Biochemist: The target is the ribonuclease P protein component from Candidatus Cloacimonadota: MIRWITSHREYVEFSKCRRSVKSKHFKALLLPDAQAPAVGITISKKVANAVGRNLLKRRMKAWLRASAAFLPNQLKMNIIARTGAADLNWQQLSDELEGLVKCIKQQEL

The starting design is an 86-residue minibinder: GDEFYFDFFDGEDYDKGKKELKKFLKSGEKTKYVVKKPAAIAIGFILIELKAESDDLDLARMDWDDETKTLKVNVFDPEKALKLLQ

Here is the predicted structure of the unmutated complex.
Amino acid sequence: MIRWITSHREYVEFSKCRRSVKSKHFKALLLPDAQAPAVGITISKKVANAVGRNLLKRRMKAWLRASAAFLPNQLKMNIIARTGAADLNWQQLSDELEGLVKCIKQQEL
Amino acid sequence: GDEFYFDFFDGEDYDKGKKELKKFLKSGEKTKYVVKKPAAIAIGFILIELKAESDDLDLARMDWDDETKTLKVNVFDPEKALKLLQ
């Protein structure tokens, strides 16, 4: 089960992160957390219009929920979409997020 | 809780917060206290996105004080942050 990061207080904690991992279309800011996977999603208007951002958000949430057992459970992460992310098809999105999470897990916790 | 990116990215409060952030960055001061919650939320989103886009993890640090409902914003290099914002 994923804990979604939605509060302002917890979001701004990521201003203090010292670890990040990136892929072509995403960047994850990382902070320590003691419990189950905790994930925030950030998609700015530079990435897509409102319809595109909502679609990307829904697809990212779907992938993350389906992949919950694969996610790190001692980190919280803010996954920030970069230019081009809204143009990915489902397989491209899935492969890139999987790669991003694999890279996160390869770093020392 | 709120989903920050959904509620802010097309709203008037986002544009007002961005304008307030630009004014602060142009002043050259490195520290700002933001007491209006809509502005604090907008500035928080903007600076986190700039940190991610720039790969500069030291661009800004922010602390939210629940007691005073105030966002403390520290920007290490206001000129760099301003250039990134434009």

Structural biologist: None of these binders has been made or tested; structures and outcomes alike are predictions.

Biochemist: Would Y5D in the binder compromise its hold on the target?

Structural biologist: Unlikely; the predicted hold stays about the same. Binder Tyr5 has no stable partner, whereas aspartate forms a salt bridge with target Lys57. That brings no clear benefit, so the starting design remains the baseline.

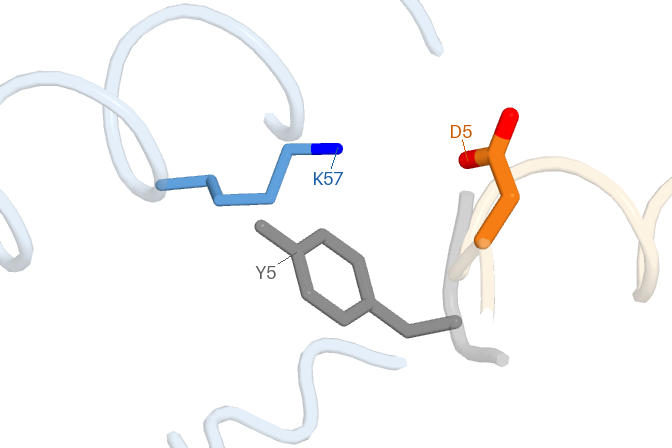
Y5D beside target Lys57, with the old side chain gray, the new one orange and target residues blue. The close-ups each come from a single predicted structure, whose polar contacts are dashed; the text counts only contacts that most of the models share.

Biochemist: What do D10Y and D55W together do to complex formation?

Structural biologist: It is predicted to be strongly disfavoured. Binder Asp10 trades its salt bridge with target Arg53 for tyrosine packing and hydrogen bonds to the backbone of target Ser44 and Lys45. Binder Asp55 gives up bridges to target Lys22 and Lys27, and tryptophan rests on target Ser20. The lost charge pairs may outweigh the new contacts.

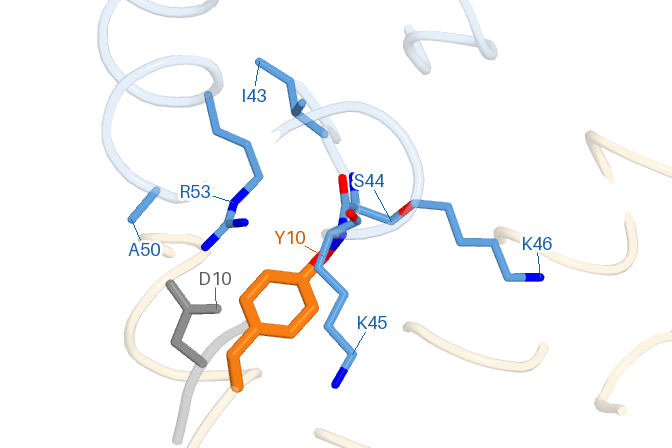
D10Y with target Ser44, Lys45 and Arg53.

Biochemist: Where does M62E land relative to the baseline?

Structural biologist: Far below it in the predictions. Binder Met62 lies against target Val12 and Ser15, and its backbone hydrogen-bonds to that serine. The glutamate variant cannot be placed reliably, so a penalty for burying charge is only a guess.

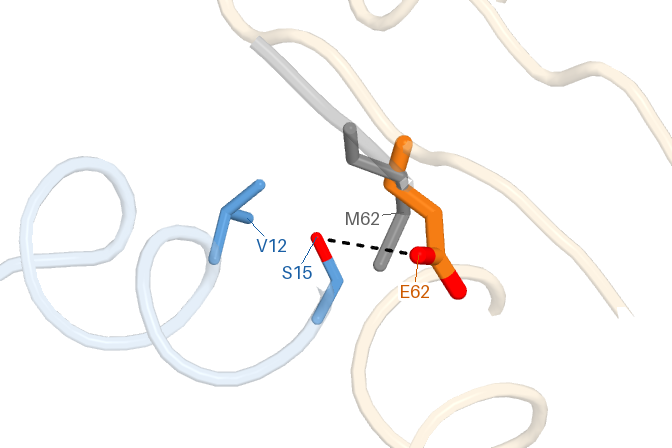
M62E with target Val12 and Ser15.

Biochemist: How do F4H and E49D affect binding strength?

Structural biologist: Predicted strength decreases. Binder Phe4 sits against target Thr6 and Tyr11, while histidine finds no lasting contact. Shortening binder Glu49 exchanges packing on target Thr42 and Ser44 for a salt bridge with target Lys46. Either loss of packing could be responsible.

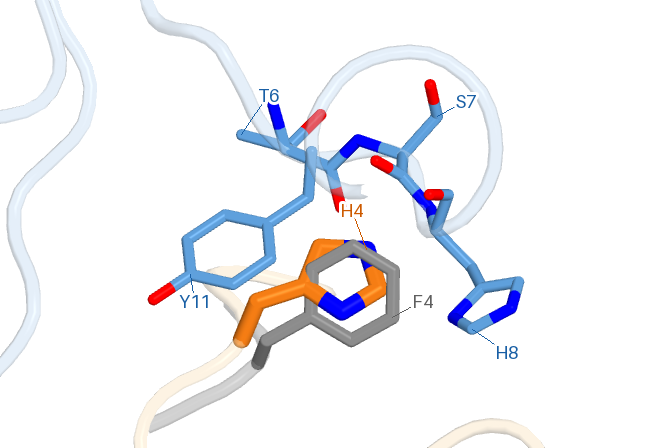
F4H with target Thr6 and Tyr11.

Biochemist: Would I41Y loosen the binder's hold?

Structural biologist: Probably not; the computed hold is about the same. Isoleucine and tyrosine both meet target His8 from the binder's second helix, suggesting room for a ring but little reward.

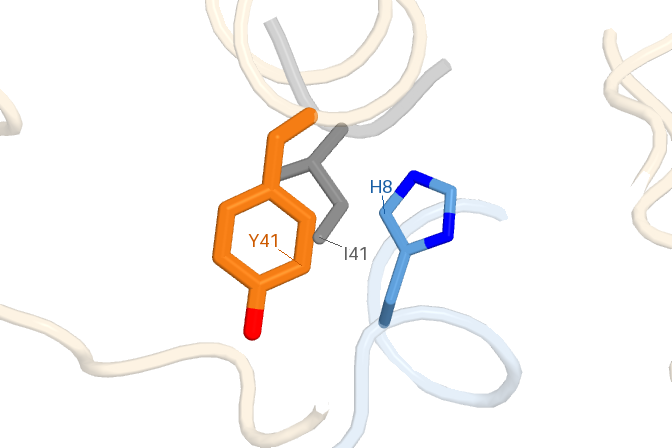
I41Y with target His8.

Biochemist: What is expected of D10E for complex formation?

Structural biologist: It is predicted to be essentially unaffected. Glutamate keeps this binder loop's salt bridge with target Arg53, so either length of acid seems acceptable.

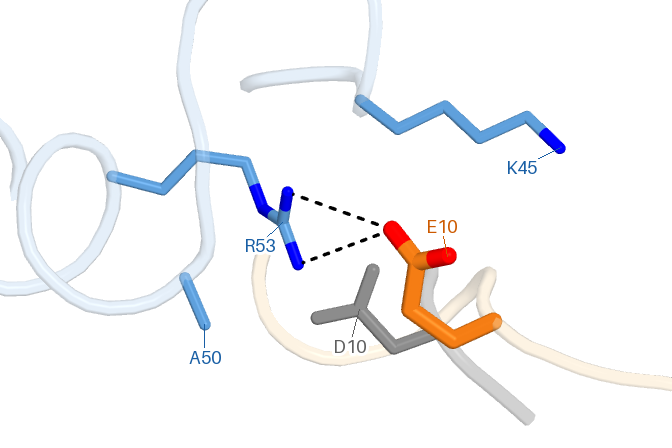
D10E with target Lys45, Ala50 and Arg53.

Biochemist: Where does A40L fall against the baseline?

Structural biologist: It is predicted to fall far below. The backbone of binder Ala40 hydrogen-bonds to target His8, and leucine loses that bond without gaining a steady contact. Its bulk may keep this part of the helix from seating.

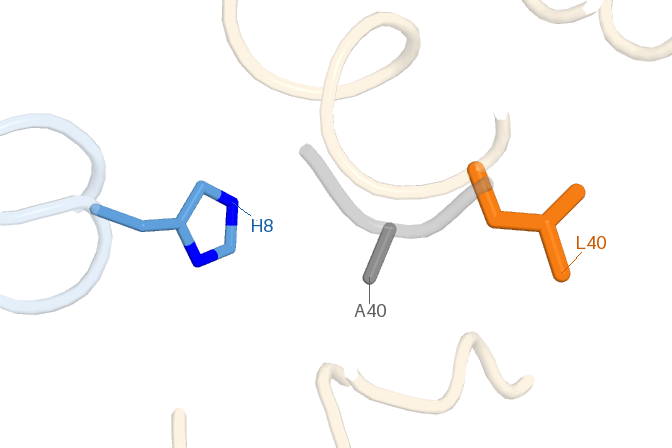
A40L with target His8.

Biochemist: What is the impact of F4Y with L71V on binding strength?

Structural biologist: Modelled strength drops sharply. Binder Tyr4 keeps target Thr6 but leaves target Tyr11 and hydrogen-bonds to target Lys61. Binder Leu71 rests on target Val12, whereas the shorter valine only grazes target His8. Binder Ile48 also loses target Phe14. Poorer nonpolar packing is plausible, but neither mutation is isolated.

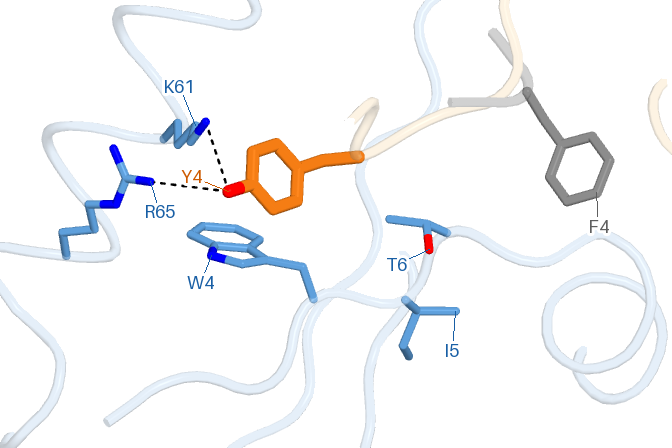
F4Y with target Trp4, Thr6 and Lys61.

Biochemist: Would E53R with L71F compromise the hold?

Structural biologist: Yes, severely, by prediction. Binder Glu53 pairs with target Lys46, and arginine puts a positive charge beside that lysine instead. Binder Phe71 still reaches target Val12, as leucine does, though some packing elsewhere disappears. Repulsion is a likely contributor, but the larger ring may share the blame.

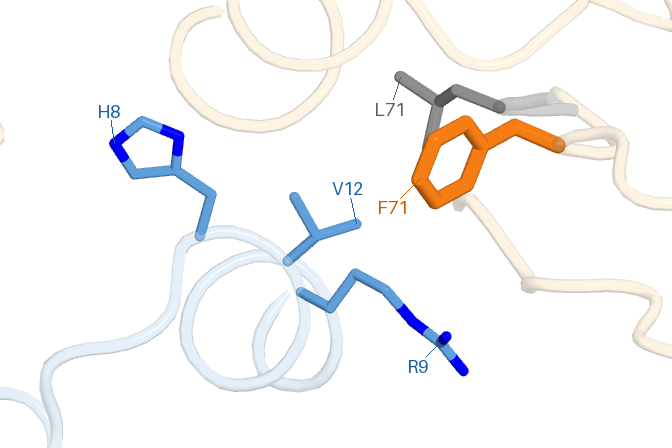
L71F with target His8, Arg9 and Val12.

Biochemist: How does complex formation respond to Y5D with R61K?

Structural biologist: It is predicted to change little. Binder Asp5 again bridges to target Lys57. Lysine at binder position 61 stays near target Arg18, just as arginine does, so the like charges remain neighbours.

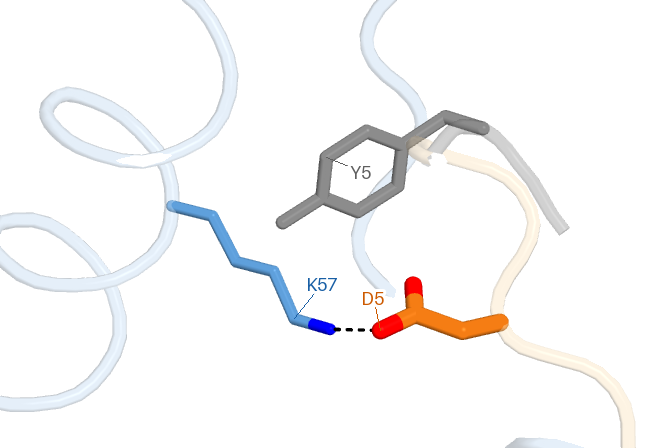
Y5D with target Lys57.

Biochemist: Where do F6Y and I41V together land?

Structural biologist: Below the baseline, as modelled. The ring at binder position 6 moves from target Asn54 to target Ile41 and Lys57. Binder Val41 retains the contact with target His8, using a smaller side chain. These contacts don't clearly explain the decline.

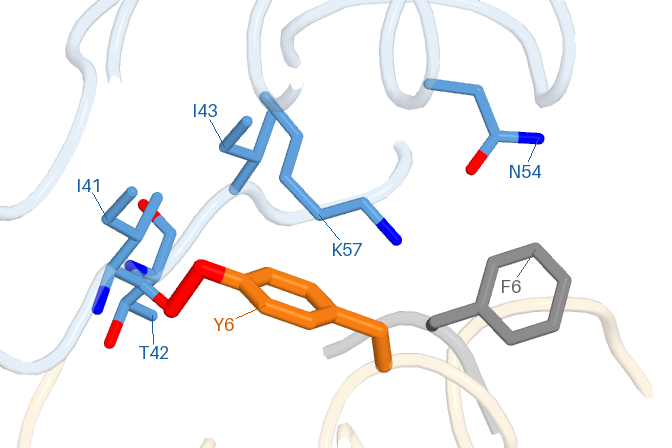
F6Y with target Ile41, Asn54 and Lys57.

Biochemist: What does D55W alone do to binding strength?

Structural biologist: Predicted strength falls steeply. Tryptophan cannot reproduce binder Asp55's salt bridges with target Lys22 and Lys27, though no trustworthy structure emerges to show what it does instead. This mutation could by itself account for the earlier result with D10Y.

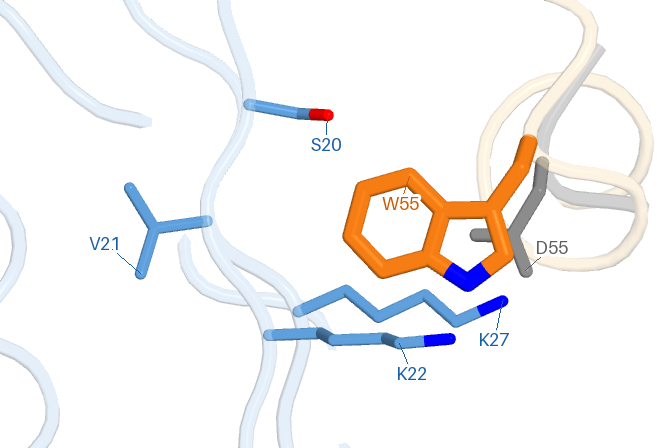
D55W with target Ser20, Lys22 and Lys27.

Biochemist: Would D55E with M62A weaken the hold?

Structural biologist: Yes, that is the prediction. Binder Glu55 keeps the bridge to target Lys22 but misses target Lys27. Binder Ala62 preserves the backbone hydrogen bond to target Ser15 but loses methionine's packing on target Val12 and Ser15. Each does only part of the original job, and either could explain the loss.

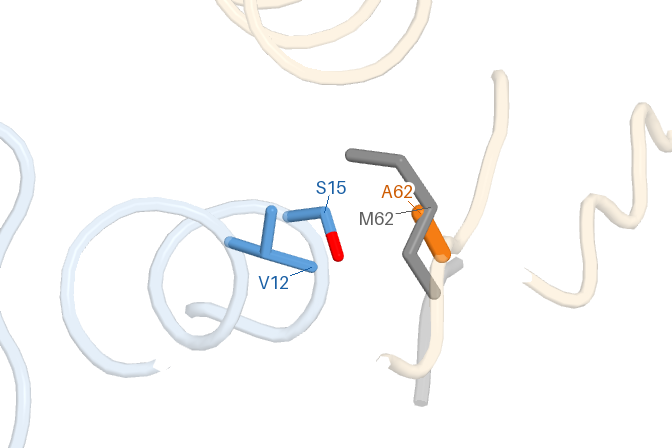
M62A with target Val12 and Ser15.

Biochemist: What is the outlook for complex formation with E49R?

Structural biologist: It is predicted to be disfavoured. Binder Glu49 lies against target Thr42 and Ser44, whereas arginine ends up near target Lys46, which probably repels it. The baseline is still the starting design.

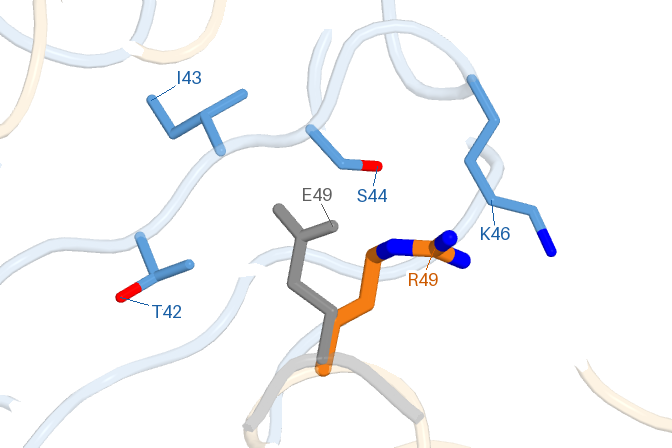
E49R with target Thr42, Ser44 and Lys46.

Biochemist: Where does G44S stand relative to the baseline?

Structural biologist: Above it in the predictions. Binder Gly44, in the second helix, only brushes target Tyr11 and Val12. Serine adds a small hydroxyl-bearing side chain and a hydrogen bond to target His8. That bond plausibly explains the gain, even though binder Phe4 loses target Thr6. G44S is carried into the new baseline.

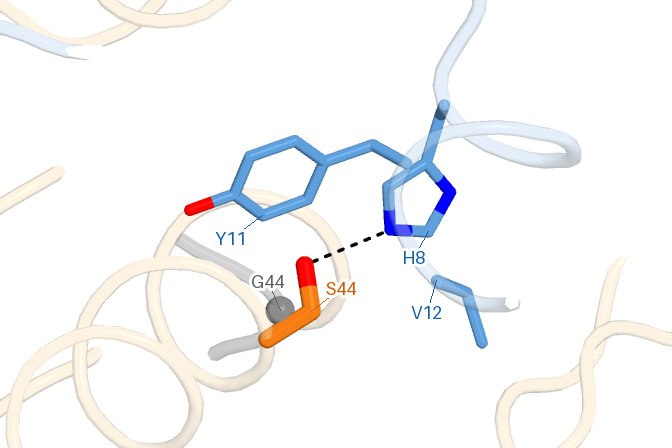
G44S with target His8, Tyr11 and Val12.

Biochemist: How does adding F6Y and F9Y affect binding strength?

Structural biologist: Computed strength is about unchanged. In this baseline, binder Phe6 contacts target Ile43 and Arg53; tyrosine lies along target Arg53 and Lys57 and hydrogen-bonds to target Asn54. Binder position 9 goes from no stable contact to skimming target Ser44. Neither mutation is kept.

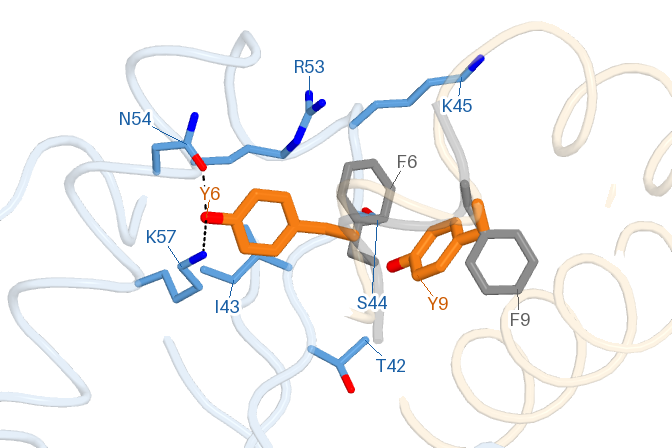
F6Y and F9Y with target Ser44, Arg53, Asn54 and Lys57.

Biochemist: Would K51I with W64Y compromise the hold?

Structural biologist: Unlikely; the hold is predicted to tighten. Binder Ile51 gives up lysine's hydrogen bond to the backbone of target Ser15 but still rests against that residue. Binder Tyr64 keeps tryptophan's contacts with target His8 and Arg9 and adds target Val12. Shedding a positive charge near a basic target could help, as could the smaller ring's fit, but their effects aren't separated. Both join the baseline.

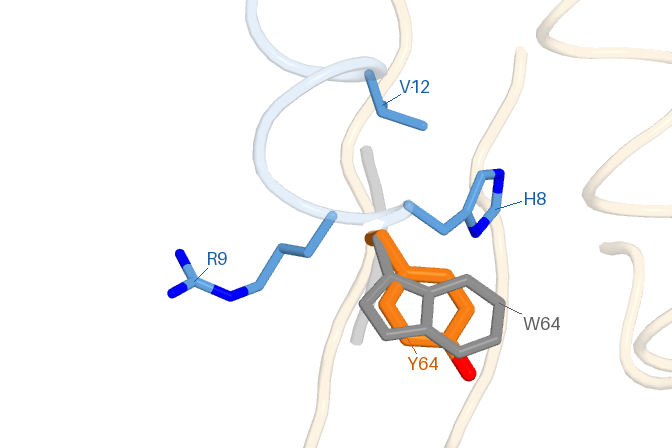
W64Y with target His8, Arg9 and Val12.

Biochemist: What does A52M do to complex formation?

Structural biologist: It is predicted to be strongly disfavoured. Methionine keeps binder Ala52's backbone hydrogen bond to target Lys27 and adds packing against target Lys27 and Ile80, while contacts elsewhere rearrange. The contacts alone don't explain the drop, though crowding is possible. Alanine stays.

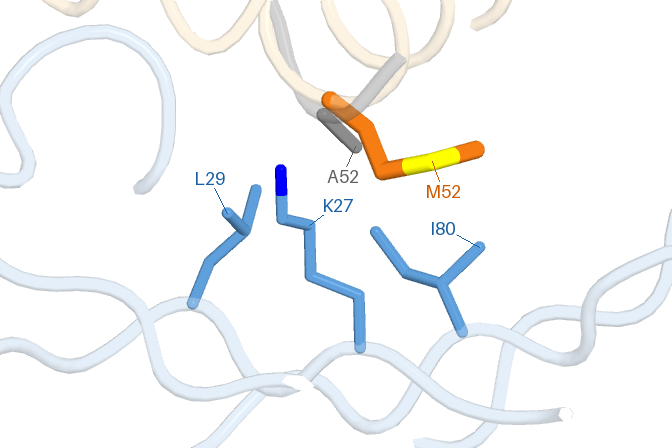
A52M with target Lys27, Leu29 and Ile80.

Biochemist: Which design comes out best overall?

Structural biologist: The one carrying G44S, K51I and W64Y, predicted to be far better than the start: GDEFYFDFFDGEDYDKGKKELKKFLKSGEKTKYVVKKPAAIAISFILIELIAESDDLDLARMDYDDETKTLKVNVFDPEKALKLLQ

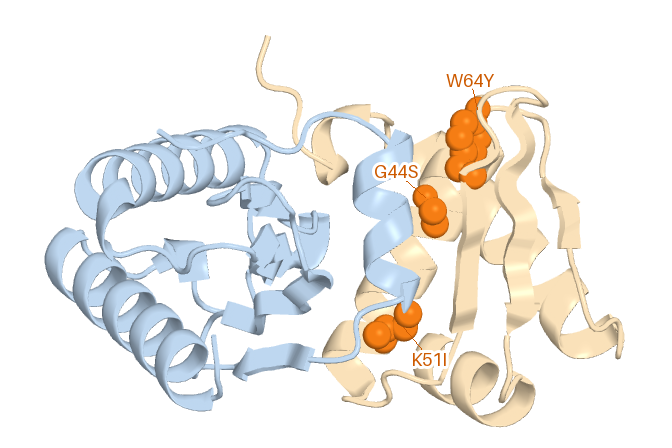
The final complex, with the target pale blue, the binder pale orange and the mutated side chains as orange spheres.

Biochemist: So what does this target want from a binder?

Structural biologist: The predictions favor close packing on the target helix bearing His8, Val12 and Ser15. The binder supplies nonpolar side chains through Ile41, Ile48, Ile51, Met62 and Leu71, an aromatic ring through Tyr64, and a small hydrogen-bonding partner through Ser44. In the final model, binder Phe4, Tyr5 and Phe6 add aromatic packing around target Ile41, Thr42 and Lys57.

They also favor acids facing the target's basic residues. The clearest case is binder Asp55 between target Lys22 and Lys27, with binder Glu53 meeting target Lys46 and binder Asp63 meeting target Lys16.

The changes to avoid are bulk at binder Ala40 and Ala52, an acid at binder position 62, tryptophan in place of binder Asp55, and positive charge near target Lys46. An extra contact or salt bridge does not by itself mean better predicted binding.